# Fitting a nanobody to a bacterial S4 domain

A phenylalanine on a short helix, close to lysines and valines, marks this site on a bacterial RNA-binding S4 domain-containing protein. The binder is a nanobody. Every structure and binding effect described here is computed, and none is measured.

Target sequence: MRDVEVVKVPVELYKILKFEGLVSSGAEAKAVIAEGQVKVNGEVEIQKRKKIIPNDIVEFGAEKLRIVLP

Starting nanobody: EVQLVESGGGLVQPGGSLRLSCAASGYTVSTNAVGWYRQAPGKGREFVAAIDRDGDTLYADSVKGRFTISRDNSKNTVYLQMNSLRAEDTAVYYCAAERTPLSPPEYWGQGTQVTVSS

Here is the predicted structure of the unmutated complex.
Amino acid sequence: MRDVEVVKVPVELYKILKFEGLVSSGAEAKAVIAEGQVKVNGEVEIQKRKKIIPNDIVEFGAEKLRIVLP
Amino acid sequence: EVQLVESGGGLVQPGGSLRLSCAASGYTVSTNAVGWYRQAPGKGREFVAAIDRDGDTLYADSVKGRFTISRDNSKNTVYLQMNSLRAEDTAVYYCAAERTPLSPPEYWGQGTQVTVSS
Repeated sequence: MRDVEVVKVPVELYKILKFEGLVSSGAEAKAVIAEGQVKVNGEVEIQKRKKIIPNDIVEFGAEKLRIVLP
Repeated sequence: EVQLVESGGGLVQPGGSLRLSCAASGYTVSTNAVGWYRQAPGKGREFVAAIDRDGDTLYADSVKGRFTISRDNSKNTVYLQMNSLRAEDTAVYYCAAERTPLSPPEYWGQGTQVTVSS
């Protein structure tokens, strides 16, 4: 698990996937979320625009990200 | 050495438009992220807009629909088109090099003044 510093919170889940490079486009980010491939705090999240706040944990594939403030 | 040089600032009336440029050297805008920030007198710097390596963008709510960030990879330059300007947009505008549009900036330009006054 790695910490990801984010200065713009809350932030929509799909933007985290896109801007952290886990997917190649915003459309891909929304698709993998809707398909149930992403977990937030250990539970599958299908809401593409779920608001993510500091200390939330986002999982996709082999990536496990903890969102933190600088 | 990373250098970011802003230009295009000036005095403009409310409702007017300006285009800012951020010319980069030692930093490839096509493979990295660039953000625009602004600082009004007596305030901290606030996020305005950012563009990532794939051309995906992020905007502060206060500027959505009025400002457009873009880039020209052949000139290694990022632009901020500012339309429908308001007095509250008055600030020094900085471009910044950052790992992603969500990340803290690592390098800053010197800024360019934008003044919106009737």

Residues are numbered sequentially along each chain, without an antibody numbering scheme. The nanobody's CDR2 and CDR3 loops both meet that phenylalanine, the target's Phe19. Each step mutates the template, meaning the best design so far, and is judged against it.

## The loops around Phe19

The binder's Leu102, in CDR3, nestles against the target's Val6, Val11, Ile16 and Phe19 and shares a backbone hydrogen bond with Val7. Does p.Leu102Asn change the predicted hold? Yes, the binder loses much of it. No reliable bound structure emerges, suggesting that this template depends on leucine's hydrophobic contacts.

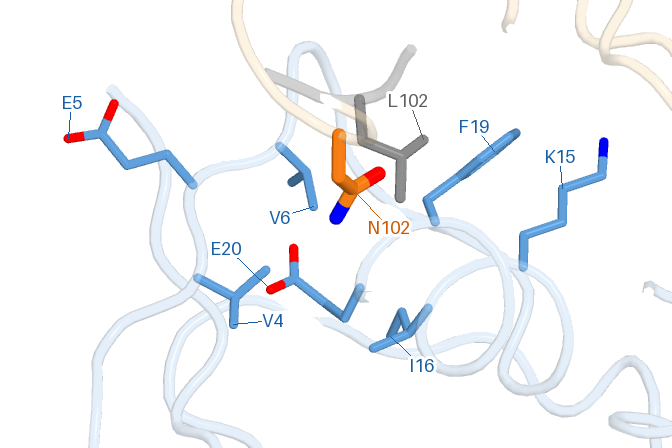
The p.Leu102Asn site near target Val6, Ile16 and Phe19, with the old side chain gray, the new one orange and target residues blue. Each close-up shows one of several predicted models, with close polar atoms joined by dashes; the text follows the consensus of the predictions, so the two can differ.

In CDR2, Asp54 lies against the target's Lys18 and forms a salt bridge with it. How would you characterise the outcome of p.Asp54Gln? Predicted binding is essentially unchanged. Glutamine hydrogen-bonds to Lys18, so a neutral partner seems sufficient. The template stays.

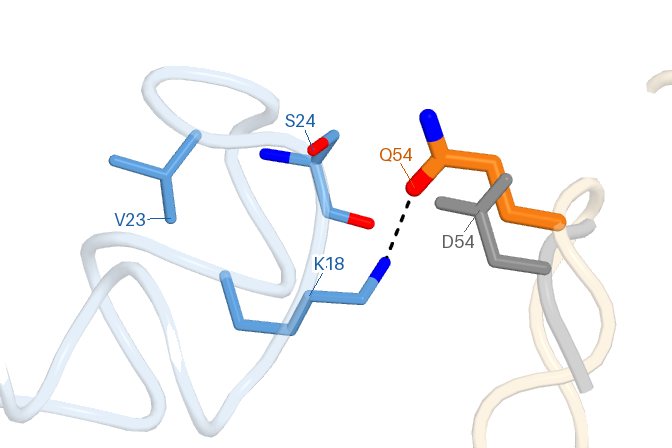
The p.Asp54Gln site with target Lys18, Val23 and Ser24.

CDR3's Pro101 touches the target's Phe19, and its backbone hydrogen-bonds to Lys8. Does p.Pro101Gly make the binder stickier? No, it is predicted to be less sticky, and its placement becomes uncertain. Glycine probably costs both the ring contact and the loop's stiffness.

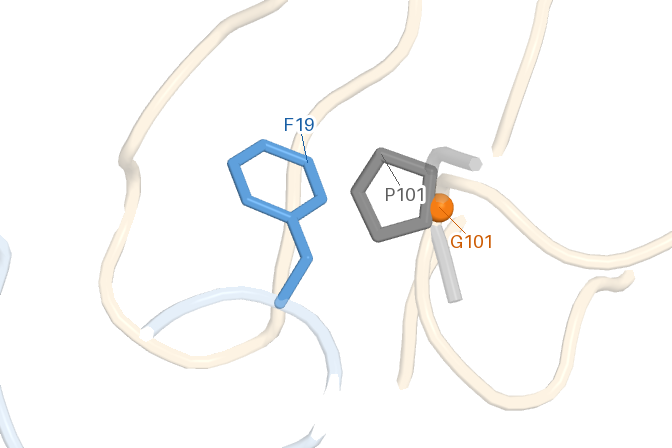
The p.Pro101Gly site with target Phe19.

Asp52, in CDR2, forms a salt bridge with the target's Lys18 and rests against Phe19. Is the p.Asp52Tyr variant a poorer binder? Yes, far poorer by prediction, with no dependable docking arrangement. Tyrosine removes the charge and may be too bulky here.

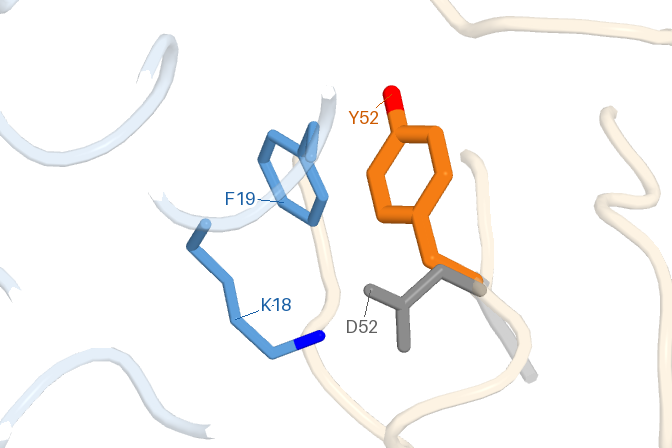
The p.Asp52Tyr variant laid onto the earlier design's pose, with target Lys18 and Phe19.

CDR2's Asp56 also pairs with the target's Lys18, while lying against it and Phe19. After p.Asp56Leu, does the nanobody bind more or less avidly? Much more avidly, the prediction suggests, and this variant becomes the template.

Leu56 covers the target's Tyr14, Lys15, Lys18 and Phe19. Aromatic rings and the hydrocarbon stems of lysines probably suit leucine better than a carboxylate, especially with two aspartates still serving Lys18. The wider interface shifts too: binder Phe47 reaches Val7, the backbone of Thr57 bonds to Lys15, and Asp61 replaces Tyr37 as a polar partner of Lys8. Binder Leu58 and Lys64 lose their proximity to Lys15.

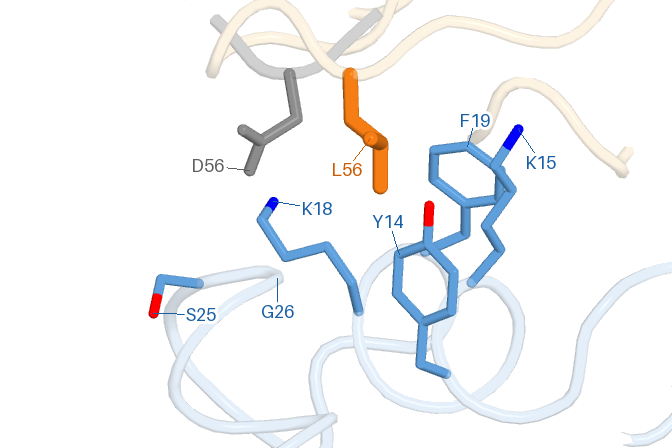
The p.Asp56Leu site with target Tyr14, Lys15, Lys18 and Phe19.

The binder's Thr57 meets the target only through that backbone bond to Lys15. Would you estimate that p.Thr57Ala strengthens, weakens or preserves binding? It weakens it greatly, by this computed estimate. The bond survives, but the target's Lys8 switches from binder Asp61 to Tyr37 and Glu98, while binder Phe47 leaves Val7 and Pro104 leaves Glu5. Threonine's branched side chain may support the shape of CDR2.

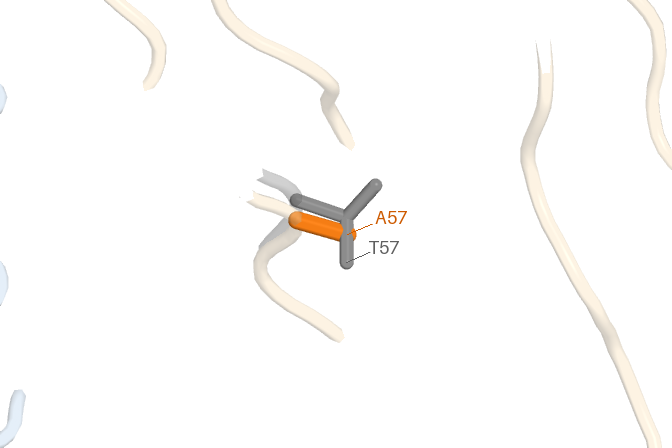
The p.Thr57Ala site, with no target residue close enough to be drawn.

## CDR3 and the target's N-terminal stretch

Binder Leu102 still contacts the target's Val6, Val11, Ile16 and Phe19. With p.Leu102Val, does the nanobody hold on any differently? Yes, its predicted grip is far weaker. Valine keeps the backbone bond to Val7 but no longer reaches Ile16. Binder Phe47 loses Val7, Leu58 loses Phe19, and the target's Lys8 again trades Asp61 for Tyr37 and Glu98. A shorter hydrophobic side chain, with no polar group to compensate, apparently seats the loop poorly.

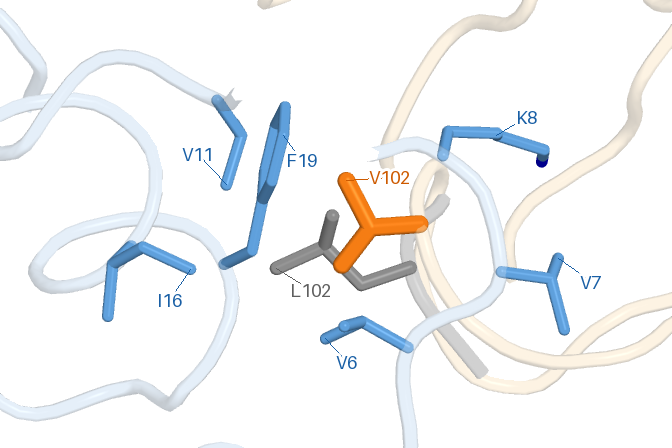
The p.Leu102Val site with target Val6, Val11, Ile16 and Phe19.

CDR3's Glu98 has no persistent target contact in the template. What is the outcome of p.Glu98Ala? Predicted binding improves, and the mutation is carried forward. Alanine makes no lasting contact either, so direct contacts do not explain the gain. Glu98 pairs with the target's Lys8 in the two preceding variants, and removing it might discourage that alternative arrangement.

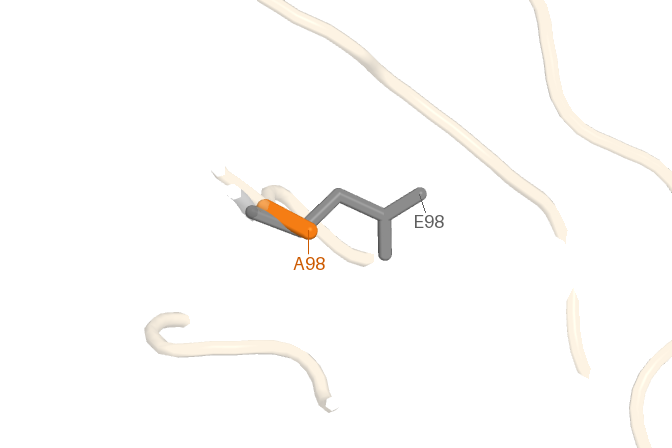
The p.Glu98Ala site, with no target residue close enough to be drawn.

In this template, Leu102 retains its hydrophobic contacts and its backbone bond to the target's Val7. Does p.Leu102Asn make this binder stickier? Yes, it is predicted to be stickier, and it becomes the template.

Asn102 touches the target's Val6, Lys8 and Phe19, keeps the backbone bond, and adds hydrogen bonds to the main chain of Val7 and Lys8. Binder Arg99 also comes near the target's like-charged Arg2. The amide bonds plausibly repay the loss of Val11 and Ile16. The same mutation fares badly in the starting design, so p.Asp56Leu, p.Glu98Ala or both probably provide a setting in which those bonds can form.

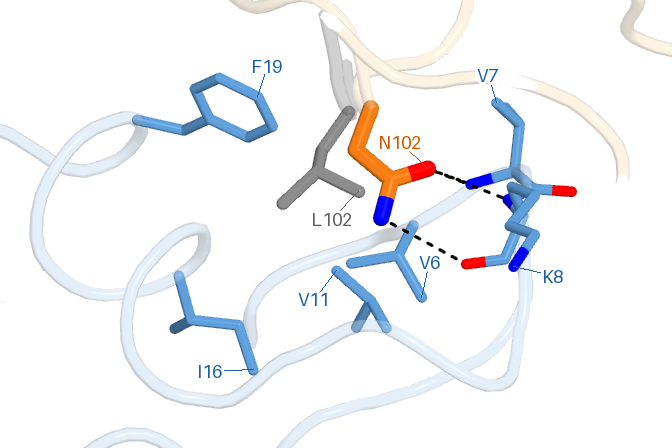
The p.Leu102Asn site with target Val6, Val7, Lys8 and Phe19.

CDR3's Arg99 forms a salt bridge with the target's Glu20, despite sitting near Arg2. Is p.Arg99Ala a poorer binder than the template? Yes, much poorer in the prediction. Alanine has no stable contact, and Asn102 loses its added bonds to the target's main chain. The salt bridge seems to outweigh any repulsion and may help position the loop.

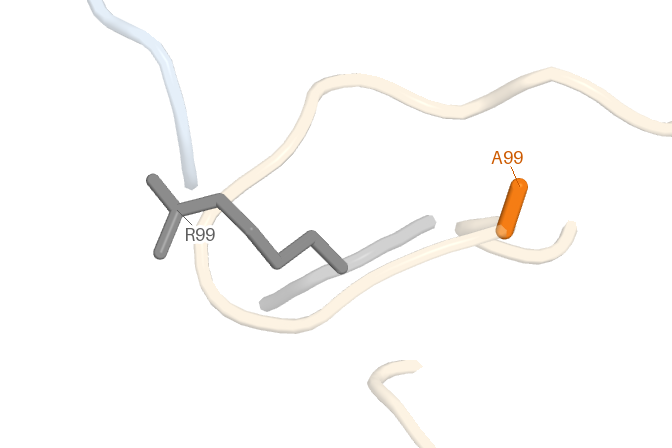
The p.Arg99Ala site, with the old binder laid onto the new pose and no target residue close enough to be drawn.

## Around the target's Lys8

CDR2's Tyr59 only grazes the target's Lys8. After p.Tyr59Phe, is binding more or less avid? Apparently neither, as predicted binding looks about the same. Phenylalanine is just as peripheral, so the hydroxyl seems dispensable. The template stays.

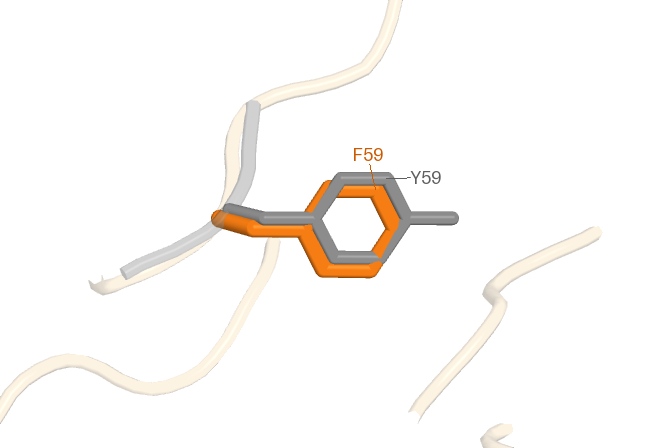
The p.Tyr59Phe site, with no target residue close enough to be drawn.

Binder Asn102 is hydrogen-bonded to the main chain of the target's Val7 and Lys8. Does p.Asn102Arg strengthen, weaken or preserve binding? The computed estimate is a severe weakening, and the complex cannot be placed with confidence. Arginine is probably too long for this spot and brings positive charge near Lys8.

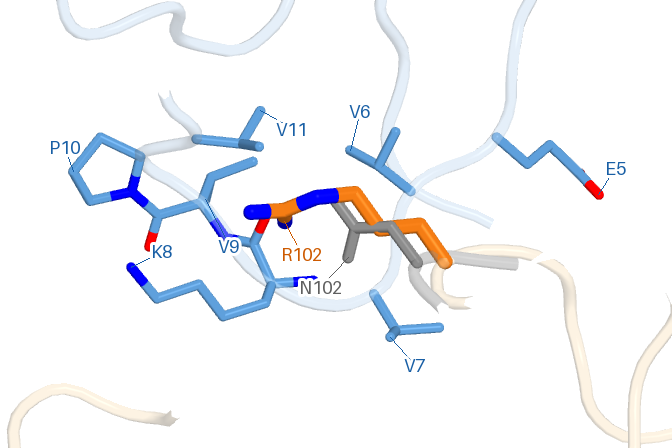
The p.Asn102Arg variant laid onto the earlier design's pose, with target Val6, Val7, Lys8 and Val11.

CDR2's Leu58 sits against the target's Lys8 and Phe19. Does swapping in p.Leu58Trp alter the hold? Yes, the modelled hold is far weaker. Tryptophan additionally reaches the target's Val7, Val11 and Lys15, but binder Leu56 loses Lys15, and Asn102 exchanges its added main-chain bonds for one to Glu20. The large ring seems to gain its contacts by displacing its neighbours.

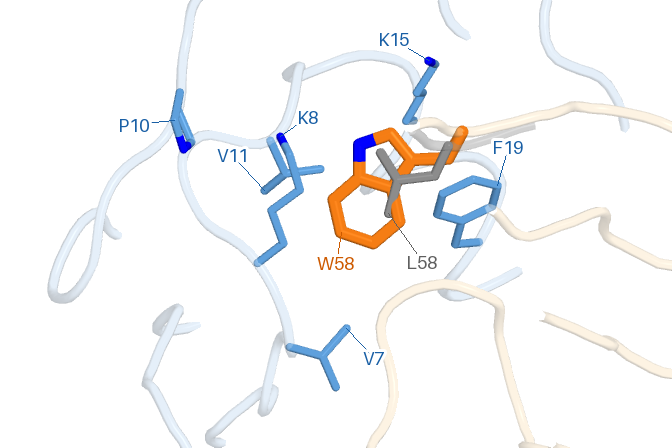
The p.Leu58Trp site with target Val7, Lys8, Val11, Lys15 and Phe19.

## The rim of the site

Binder Arg99 bridges to the target's Glu20 and lies near Arg2. How would you describe the outcome of p.Arg99His? Predicted binding is heavily impaired. Histidine, shorter and mostly neutral, keeps no regular target contact. Together with the alanine result, this suggests that both reach and charge matter.

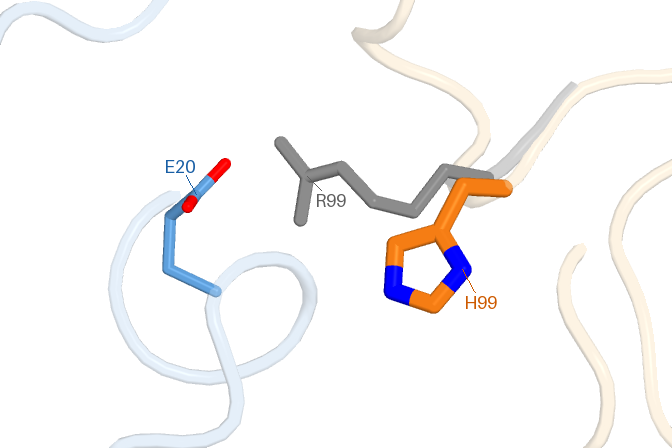
The p.Arg99His site with target Glu20.

CDR3's Pro104 leans on the target's Glu5, Val7 and Pro70. Does p.Pro104Val make the binder stickier? No, it is predicted to be about equally sticky, and proline stays. Valine touches only Pro70, while binder Arg99 is no longer close to Arg2. The lost contacts may matter little, or reduced repulsion may offset them.

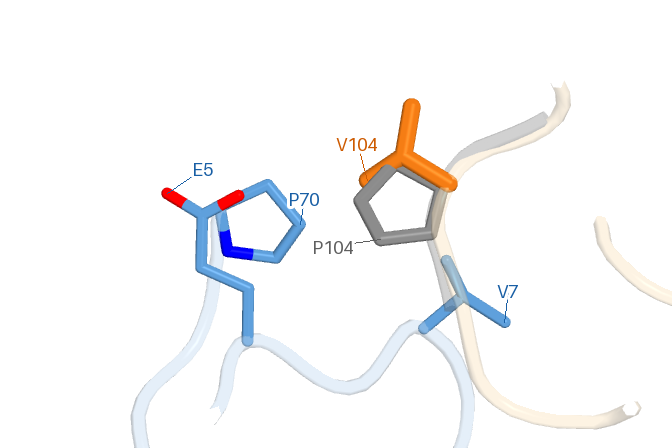
The p.Pro104Val site with target Glu5, Val7 and Pro70.

Binder Tyr59 has only its glancing contact with the target's Lys8. Is p.Tyr59Gly a poorer binder? No, it is roughly equivalent by prediction, and is not adopted. Glycine also just brushes Lys8, so even the ring seems to add little.

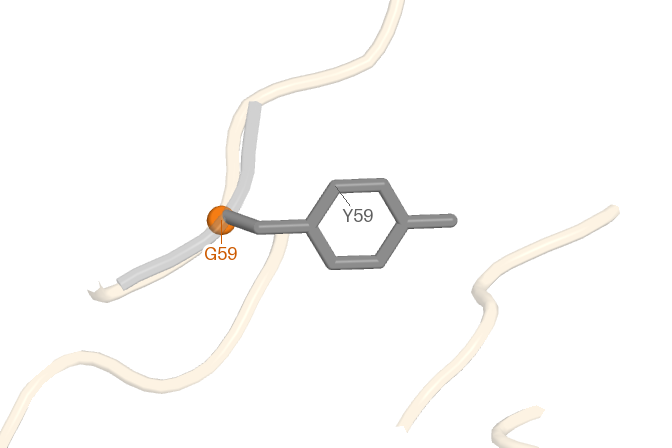
The p.Tyr59Gly site, with no target residue close enough to be drawn.

Starting from that same tyrosine at the edge of the target's Lys8, does p.Tyr59Asp bind more or less avidly? Neither, the prediction suggests, so the template stands. Aspartate remains marginal and forms no salt bridge, while binder Lys64 comes near Lys8. The position seems too peripheral to exploit an opposite charge.

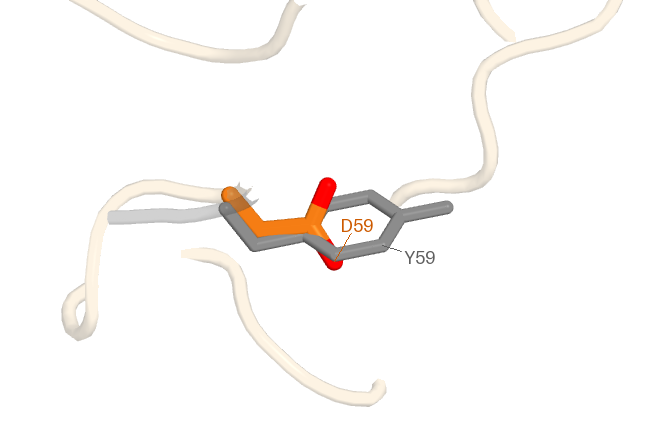
The p.Tyr59Asp site, with no target residue close enough to be drawn.

Binder Asp54 still lies along the target's Lys18 in a salt bridge. Would p.Asp54Asn strengthen, weaken or preserve binding? It preserves it, by this computed estimate, and aspartate stays. Asparagine rests against Lys18 and hydrogen-bonds to it, so an amide again seems adequate.

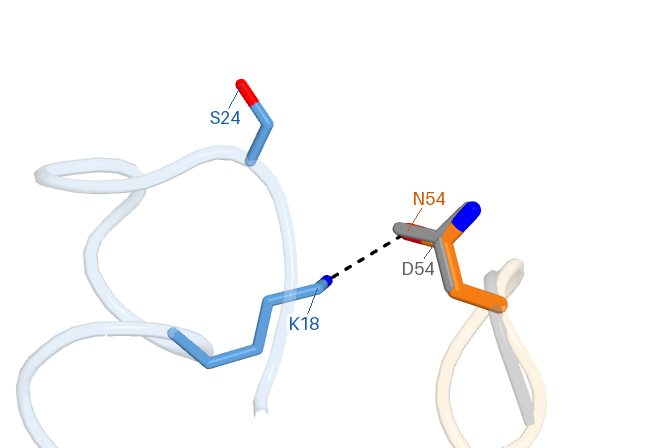
The p.Asp54Asn site with target Lys18 and Ser24.

## What this target wants from a binder

The best design overall carries p.Asp56Leu, p.Glu98Ala and p.Leu102Asn. It is predicted to bind far better than the starting nanobody, with a confidently modelled interface.

Final nanobody: EVQLVESGGGLVQPGGSLRLSCAASGYTVSTNAVGWYRQAPGKGREFVAAIDRDGLTLYADSVKGRFTISRDNSKNTVYLQMNSLRAEDTAVYYCAAARTPNSPPEYWGQGTQVTVSS

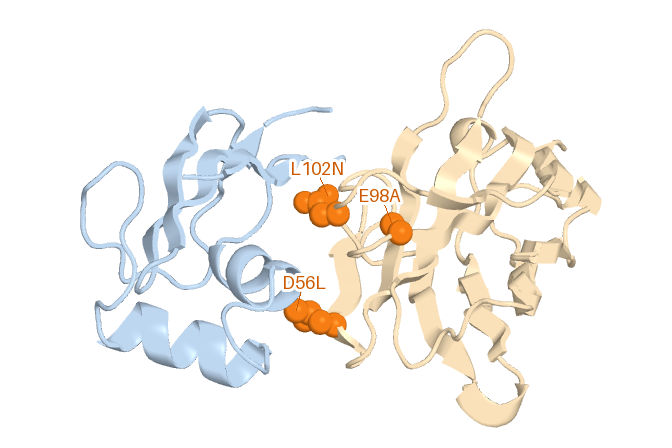
The whole final complex, with the target pale blue, the binder pale orange and the side chains that differ from the start as orange spheres.

The predictions favor close hydrophobic cover around the target's Phe19, with binder Leu56 spreading toward Tyr14 and Lys15, and Leu58 and Pro101 alongside. They favor Asp52 facing the target's Lys18, a long, positive Arg99 facing Glu20, and threonine retained at binder position 57. The target's Lys8 pairs with binder Asp61 in the preferred arrangement, and alanine does better than glutamate at binder position 98. With Leu56 and Ala98 in place, asparagine at 102 is favored, bonding to the main chain of the target's Val7 and Lys8.

Binder position 54 accepts an acid or an amide, 59 tolerates very different side chains, and 104 accepts valine. The predictions disfavor large aromatics at 52 and 58, glycine at 101, short or neutral replacements at 99, and valine or arginine at 102. They also favor retesting a mutation once its surroundings change.